Biochemist: The target is a bacterial YdhG-like domain-containing protein.

Its sequence is: MNPEVDMFLSKAKKWREEMFLLREIVLDCKLNEQIKWMHPCYTYQNNNIVLIHGFKDYCALLFFKGVLITDKAGLLIQQTENVQDRRQMRFTSLDDIVKLKTLIKDYVKEAIKIEQSGVKVAFKNTAEFNRPEEFEKLLQTDKEIELAFNSLTPGRQRGYLLYFSAAKQPKTRESRIEKYIPKILAGKGLDD

The starting minibinder is: RRLRRDFEKSVDSARDAEDILDFLEILILEAEDDEEFQEVLFDLIFSVLRSAKRKYPNYKFIYE

Modelled complex:
């Protein structure tokens, strides 16, 4: 029992009972418990296996290499198309967790075996990232911007695509794109 | 700005570059879930990425 995780749970305003039960289930799988990035994180031989995270509308068990889990029961959710390895098992009630207890343990055990195997997940290519319609149209109609964007490193390209596509409203996507045209033309990434 | 200091501590305490990449992916999930504060969260994500590039200049992060 890690006292920092005890403290985290004692201060939780939402999902407290759900996170408490998830903690018990995951600890039965012989993982090491610690706080990482302000959340309960469970490791096998210092490698991250799962993390307990409360979101606005659900409580989640995040599998760091969830993409590699077979997921016969169809329980793992990819939050967006841009997510590489992470997959989530999502819960909105304590009863959801109780019903799935055995499957949760099975998924955690599979995640441990995957980590033991040493398999690594390759980064998505830039072409696999979601391209907002508004940005696609801009590149098709403005050759100078298209050339500048295509000359950026693949990582800088992915950063722009991630940031532009994260906005759910078209007006916000257009505003983000317009704001960063000068940086793209200057050959810079978002963090430059 | 308490959040920024917490994030910088996470970079400083990371065991290796893959641990920081995991951190970045968690921050991105949080930003995608929080529309109201998404701009602030992305500013922090990029700050973490800059710090990570300085700490691990030879590691190729997915967003560089």
């Amino acid at each position: 029992m890690n006292p920092e995780v005890d403290m985290f749970l004692s201060k939780a305003k939402k999902w407290r009972e759900e996170m408490f039960l998830l903690r018990e289930i995951v600890l039965d799988c012989k993982l090491n418990e610690q706080i990482k990035w302000m959340h309960p994180c469970y490791t096998y031989q210092n490698n991250n296996i799962v993390l307990i995270h409360g979101f606005k509308d659900y409580c989640a068990l995040l599998f760091f290499k969830g993409v590699l889990i077979t997921d016969k029961a169809g329980l793992l959710i990819q939050q967006t198309e841009n997510v590489q390895d992470r997959r989530q098992m999502r819960f909105t009630s304590l009863d959801d967790i109780v019903k799935l207890k055995t499957l949760i343990k099975d998924y955690v055990k599979e995640a441990i075996k995957i980590e033991q195997s040493g398999v690594k997940v390759a980064f998505k290519n830039t072409a696999e990232f979601n391209r907002p319609e508004e940005f696609e149209k801009l590149l098709q109609t403005d050759k100078e911007i298209e050339l500048a964007f295509n000359s950026l490193t693949p990582g800088r390209q992915r950063g722009y695509l991630l940031y532009f596509s994260a906005a759910k409203q078209p007006k916000t996507r257009e505003s983000r794109i317009e704001k960063y045209i000068p940086k793209i033309l200057a050959g810079k990434g978002l963090d430059d | 700005r308490r959040l920024r200091r917490d994030f910088e501590k996470s970079v400083d305490s990371a065991r290796d570059a893959e641990d920081i990449l995991d951190f970045l992916e968690i921050l991105i999930l949080e930003a995608e879930d929080d529309e109201e504060f998404q701009e602030v969260l992305f500013d922090l994500i990029f700050s973490v990425l800059r710090s990570a590039k300085r700490k691990y200049p030879n590691y190729k992060f997915i967003y560089e």

All the structures and binding outcomes we discuss are computed predictions, not measurements.

Might swapping binder Phe7 to Trp weaken binding?

Structural biologist: No, predicted binding is equivalent. Phe7, in the first helix, rests against target Met38, while the larger Trp only grazes it. The starting design remains the current lead.

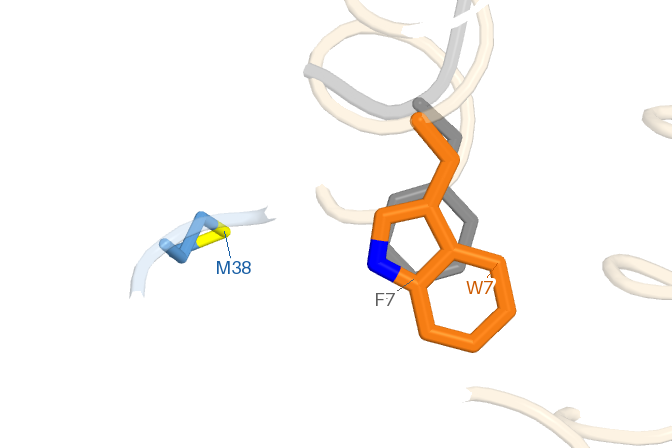
Binder Phe7 to Trp beside target Met38, with the old side chain gray, the new one orange and target residues blue. Dashes in these pictures mark polar contacts in a single prediction; only those that persist from model to model count as bonds in the text.

Biochemist: Does Ile62 to Thr strengthen binding?

Structural biologist: No, modelled binding stays about the same, so Ile stays. Thr gives up this loop residue's packing against target Gln84, Phe123 and Arg158, but keeps the backbone hydrogen bond to Arg158. That packing seems dispensable.

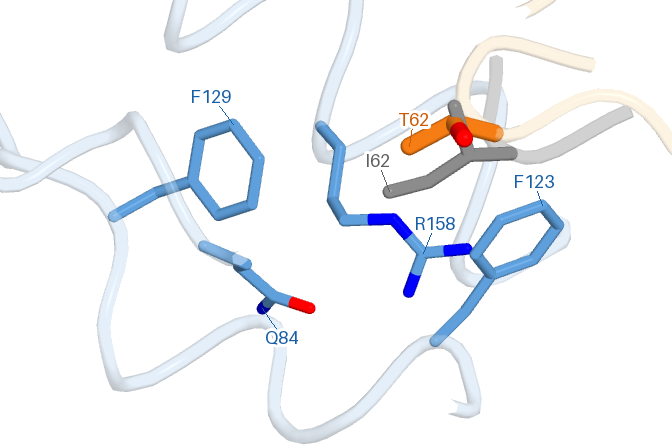
Binder Ile62 to Thr, with target Gln84, Phe123, Phe129 and Arg158.

Biochemist: Is the Leu29 to Arg candidate worse than the current lead?

Structural biologist: Yes, it is predicted to be worse and is dropped. Leu29, in the second helix, nestles among target Phe55, Leu62, Gln79 and Arg86. Arg cannot be placed reliably, but a long, charged side chain probably suits this partly hydrophobic site poorly, especially beside another arginine.

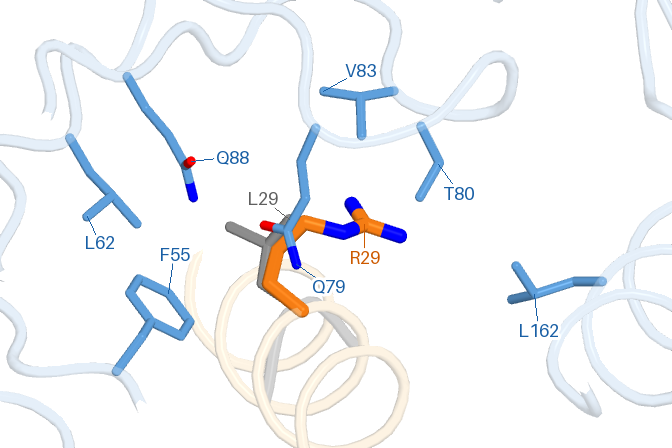
Binder Leu29 to Arg, with target residues including Phe55, Leu62 and Gln79.

Biochemist: Would Asp19 to Glu make a weaker binder?

Structural biologist: No, just an equivalent one in the predictions, and Asp stays. The longer acid keeps the salt bridge to target Lys36 and the contact with Trp37, losing the hydrogen bond to Asn48 at no apparent cost.

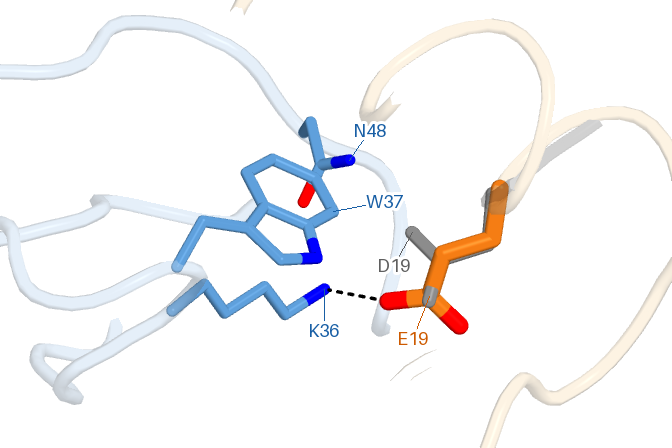
Binder Asp19 to Glu, with target Lys36, Trp37 and Asn48.

Biochemist: Does Leu21 to Glu strengthen binding?

Structural biologist: Yes, predicted binding strengthens, and this becomes the current lead. Leu21, in the second helix, lies against target Phe123, whereas Glu only brushes Phe123 and Arg86. An acid near that arginine may be favorable, but no steady contact explains the gain.

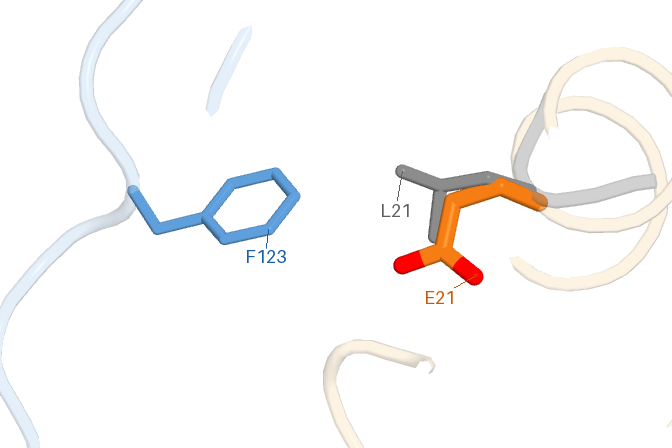
Binder Leu21 to Glu beside target Phe123.

Biochemist: Is the candidate combining Glu32 to Ile and Glu64 to Asn worse?

Structural biologist: No, it is computed to be comparable, and neither swap is kept. Ile32 loses Glu's hydrogen bond to target Thr80 but lies against Gln79 and Thr80. Asn64 preserves the backbone bond to target Thr153. The swaps could be neutral individually or offset each other.

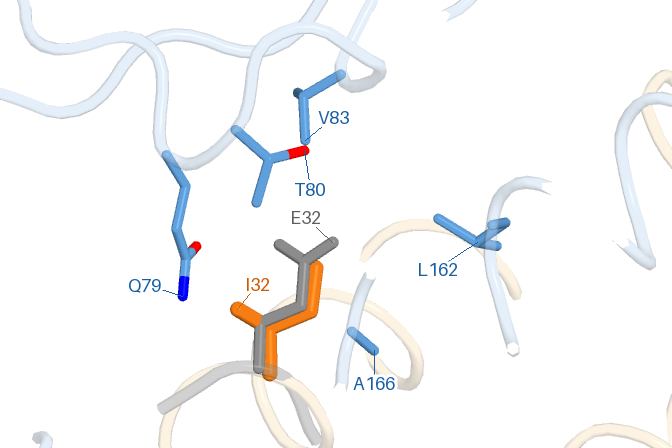
Binder Glu32 to Ile, with target residues including Gln79 and Thr80.

Biochemist: Can you tell me whether Glu64 to Ser weakens binding?

Structural biologist: It is predicted to strengthen it, in fact, so Ser64 joins the current lead. This terminal residue keeps its backbone bond to target Thr153 and adds one to the backbone of Gly155, perhaps because a smaller side chain lets the tail settle closer. Elsewhere, binder Arg15 gains a hydrogen bond to target Asn47.

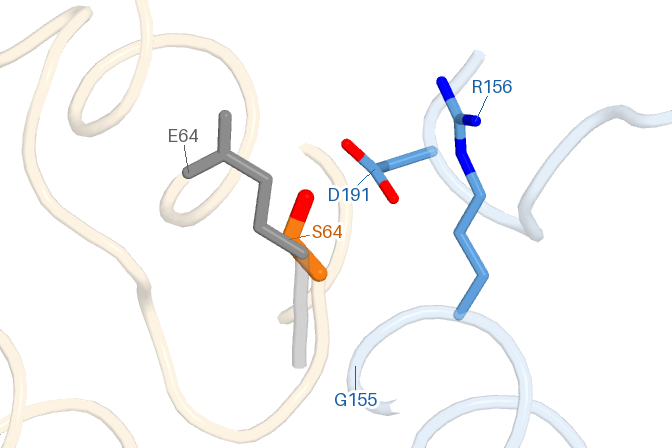
Binder Glu64 to Ser, with target Gly155, Arg156 and Asp191.

Biochemist: Does Tyr56 to Phe improve binding?

Structural biologist: No, expected binding is about the same, so Tyr stays. With or without its hydroxyl, this loop residue makes no lasting contact with the target.

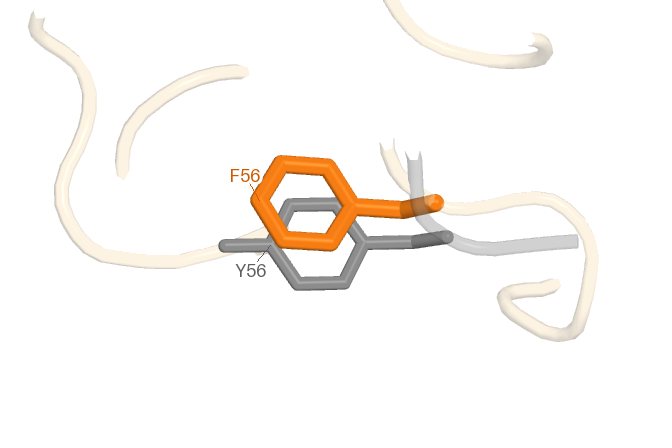
Binder Tyr56 to Phe, with no target residue close enough to draw.

Biochemist: Is Glu25 to Phe together with Phe42 to Lys worse than the current lead?

Structural biologist: Yes, far worse in the predictions, and both are dropped. Phe25 still touches target Arg86 and adds Gln79, but removes a negative charge beside that arginine. Phe42, in the third helix, sits against target Leu162, Tyr163 and Ala166. Lys retains only Tyr163 and brings its positive charge near target Lys179. Lost hydrophobic packing and charge repulsion are plausible causes, though neither swap is tried alone.

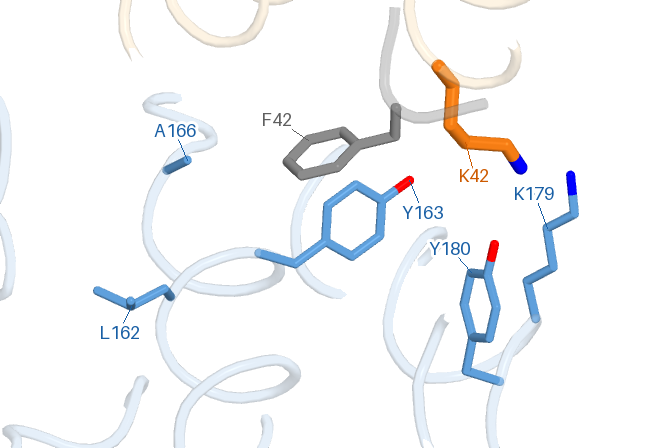
Binder Phe42 to Lys, with target Leu162, Tyr163, Ala166, Lys179 and Tyr180.

Biochemist: Might Phe46 to Gln weaken binding?

Structural biologist: No, the modelled result is equivalent, and Phe stays. Phe touches target Tyr163 and Leu190, while Gln touches Leu190 and Asp191, so an aromatic ring appears optional here.

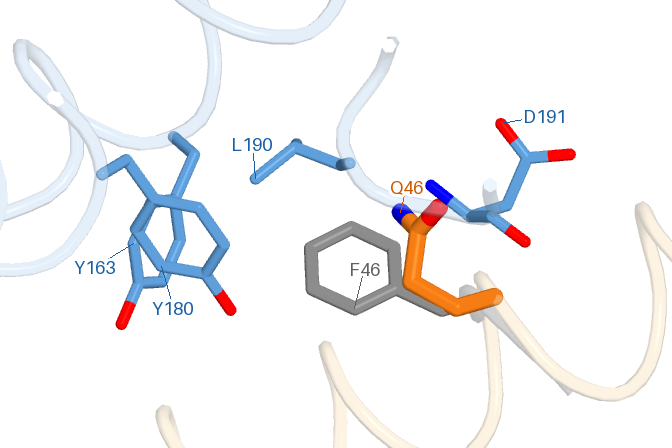
Binder Phe46 to Gln, with target Tyr163, Tyr180, Leu190 and Asp191.

Biochemist: Do Gln38 to Met and Ser64 to Asn together strengthen binding?

Structural biologist: No, predicted binding gets weaker, so neither is kept. Met still lies against target Ala166 but loses Gln's hydrogen bonds to that residue's backbone and to Arg176. Asn64 loses the backbone bonds to target Thr153 and Gly155 and merely skims the surface. Either loss could matter.

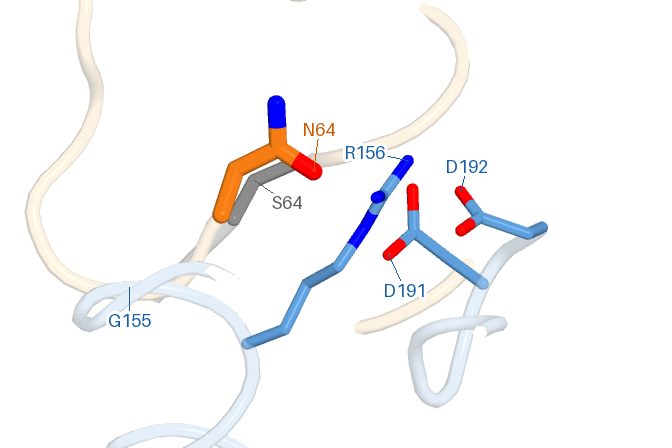
Binder Ser64 to Asn, with target Gly155, Arg156, Asp191 and Asp192.

Biochemist: Is the Asp19 to Gln candidate worse?

Structural biologist: No, it is predicted to be comparable, and Asp stays. Neutral Gln gives up the salt bridge to target Lys36 and the hydrogen bond to Asn48, and hardly reaches Trp37. Binder Arg15 also no longer sits near the like-charged target Lys36, which may compensate.

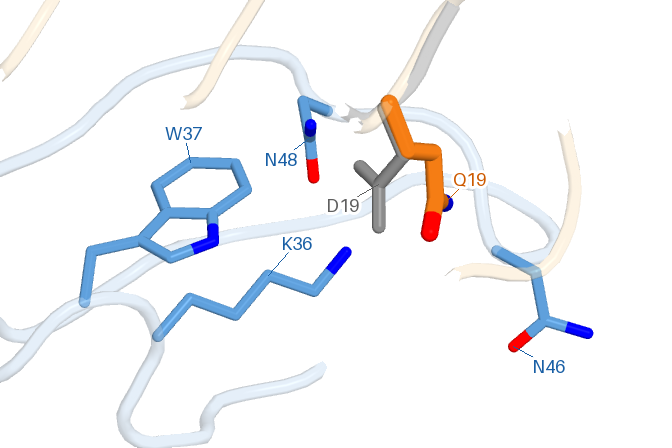
Binder Asp19 to Gln, with target Lys36, Trp37, Asn46 and Asn48.

Biochemist: I wonder whether Ile62 to Arg makes a weaker binder.

Structural biologist: Its computed binding is equivalent, so Ile remains. Arg keeps the contacts with target Phe123 and Arg158 and adds a salt bridge to Asp85. Losses elsewhere, including binder Leu29's contact with target Phe55, may cancel any benefit.

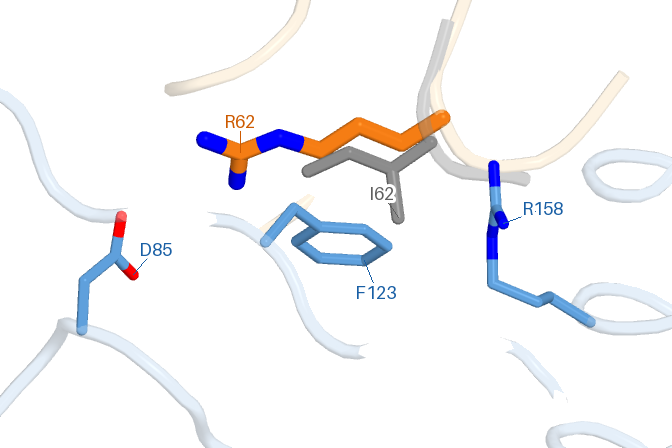
Binder Ile62 to Arg, with target Asp85, Phe123 and Arg158.

Biochemist: Does Ile62 to Thr strengthen binding now that the current lead has changed?

Structural biologist: No, predicted binding again stays about level, and the swap is set aside. Contact with target Phe123 goes, while the backbone bond to Arg158 persists, as it does with each side chain tried here.

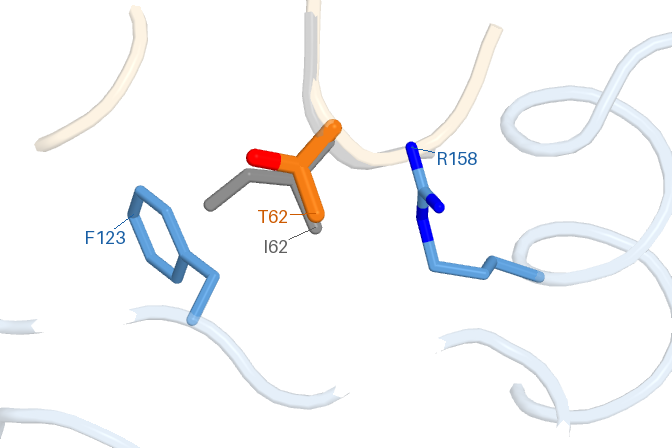
Binder Ile62 to Thr, with target Phe123 and Arg158.

Biochemist: Is the Arg1 to Ser candidate worse?

Structural biologist: No, it is predicted to be better and becomes the current lead. Neither residue steadily touches the target. Binder Ser64 gains a hydrogen bond to target Asp191, but other contacts disappear, including binder Asp19's with target Trp37. These shifts don't clearly explain the improvement.

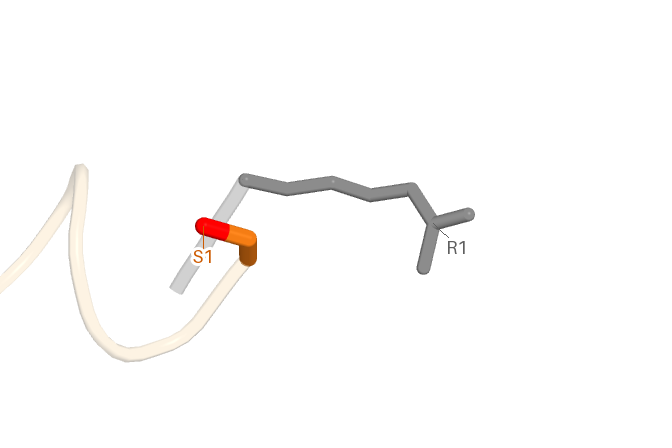
Binder Arg1 to Ser, with no target residue close enough to draw.

Biochemist: Would Asp16 to Thr weaken binding?

Structural biologist: No, the two are modelled as equivalent, and Asp stays. Neither side chain engages the target consistently from this loop position.

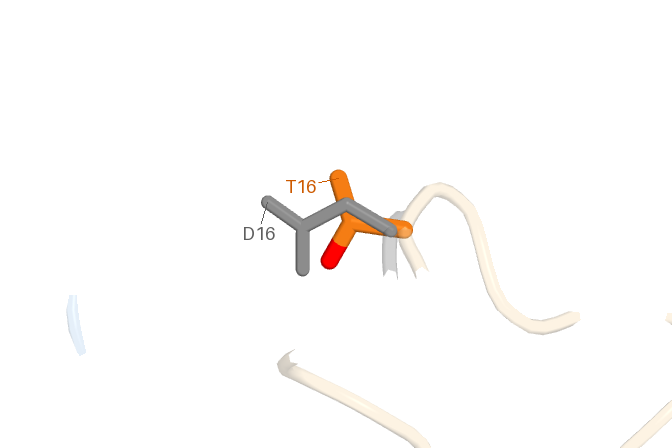
Binder Asp16 to Thr, with no target residue near enough to show.

Biochemist: Do Gln38 to Asn and Ser64 to Val together strengthen binding?

Structural biologist: No, predicted binding weakens, and both are dropped. The shorter Asn still bonds to target Arg176 but no longer reaches Ala166. Val64 makes backbone bonds with target Gly155 and Arg156 but loses Ser's bond to Asp191. Either swap could be responsible.

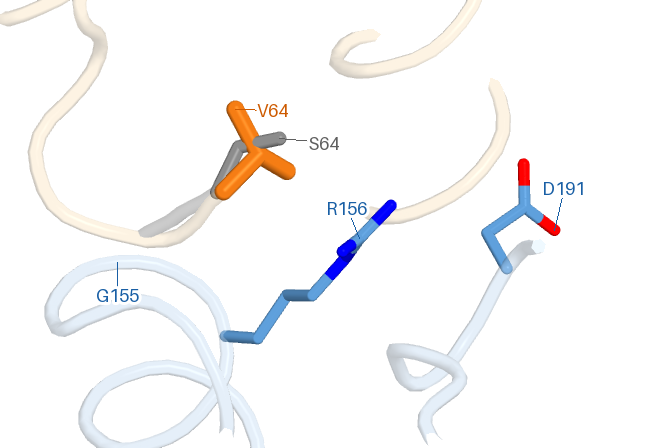
Binder Ser64 to Val, with target Gly155, Arg156 and Asp191.

Biochemist: Is Leu27 to Ile with Ile45 to Leu worse than the current lead?

Structural biologist: No, it is predicted to be better, and both are kept. Neither position holds a lasting target contact before or after. However, binder Glu25 now presses against target Val83 and Gln84 and hydrogen bonds to the Gln84 backbone, while binder Ser64 loses its bonds to target Gly155 and Asp191. The altered branching may adjust how the second and third helices sit, though neither swap can be credited alone.

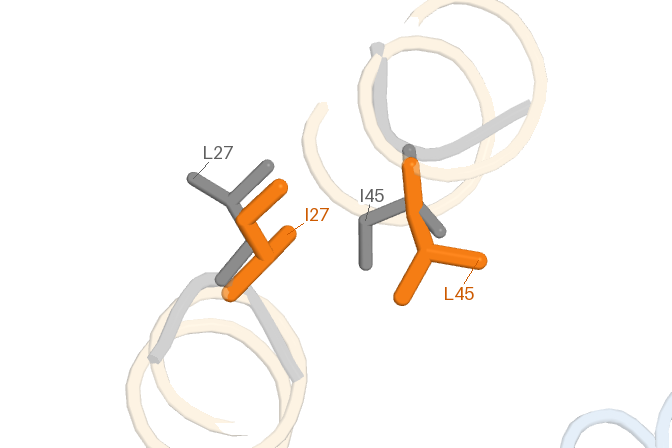
Binder Leu27 to Ile and Ile45 to Leu, with no target residue close enough to draw.

Biochemist: Which candidate is best overall?

Structural biologist: The one carrying Arg1 to Ser, Leu21 to Glu, Leu27 to Ile, Ile45 to Leu and Glu64 to Ser. It is predicted to bind far better than the start, with a confidently modelled interface.

Its sequence is: SRLRRDFEKSVDSARDAEDIEDFLEIIILEAEDDEEFQEVLFDLLFSVLRSAKRKYPNYKFIYS

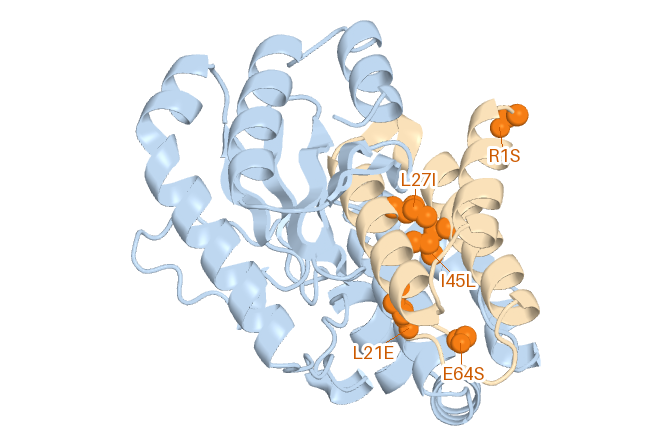
The final complex, with the target pale blue, the binder pale orange and side chains that differ from the start as orange spheres.

Biochemist: What does this target want from a binder?

Structural biologist: The predictions favor hydrophobic anchors surrounded by polar contacts. In the binder's second helix, Leu29 sits by target Phe55 and Leu62, binder Phe23 and Ile26 cover target Trp37, and the binder's acidic Asp22 and Glu25 pair with target Arg86. In the third helix, Phe42 covers target Leu162, Tyr163 and Ala166, while binder Gln38 and Glu39 engage target Arg176. Of these positions, only 29 is varied alone.

The predictions also favor Glu at binder position 21, Ser at both ends, and Ile27 with Leu45, while positions 7, 19, 46 and 62 tolerate the swaps tried. They argue against Arg at 29 and, less certainly because the swaps are paired, against a positive charge at 42, removing the acid at 25, or replacing Gln38 and Ser64.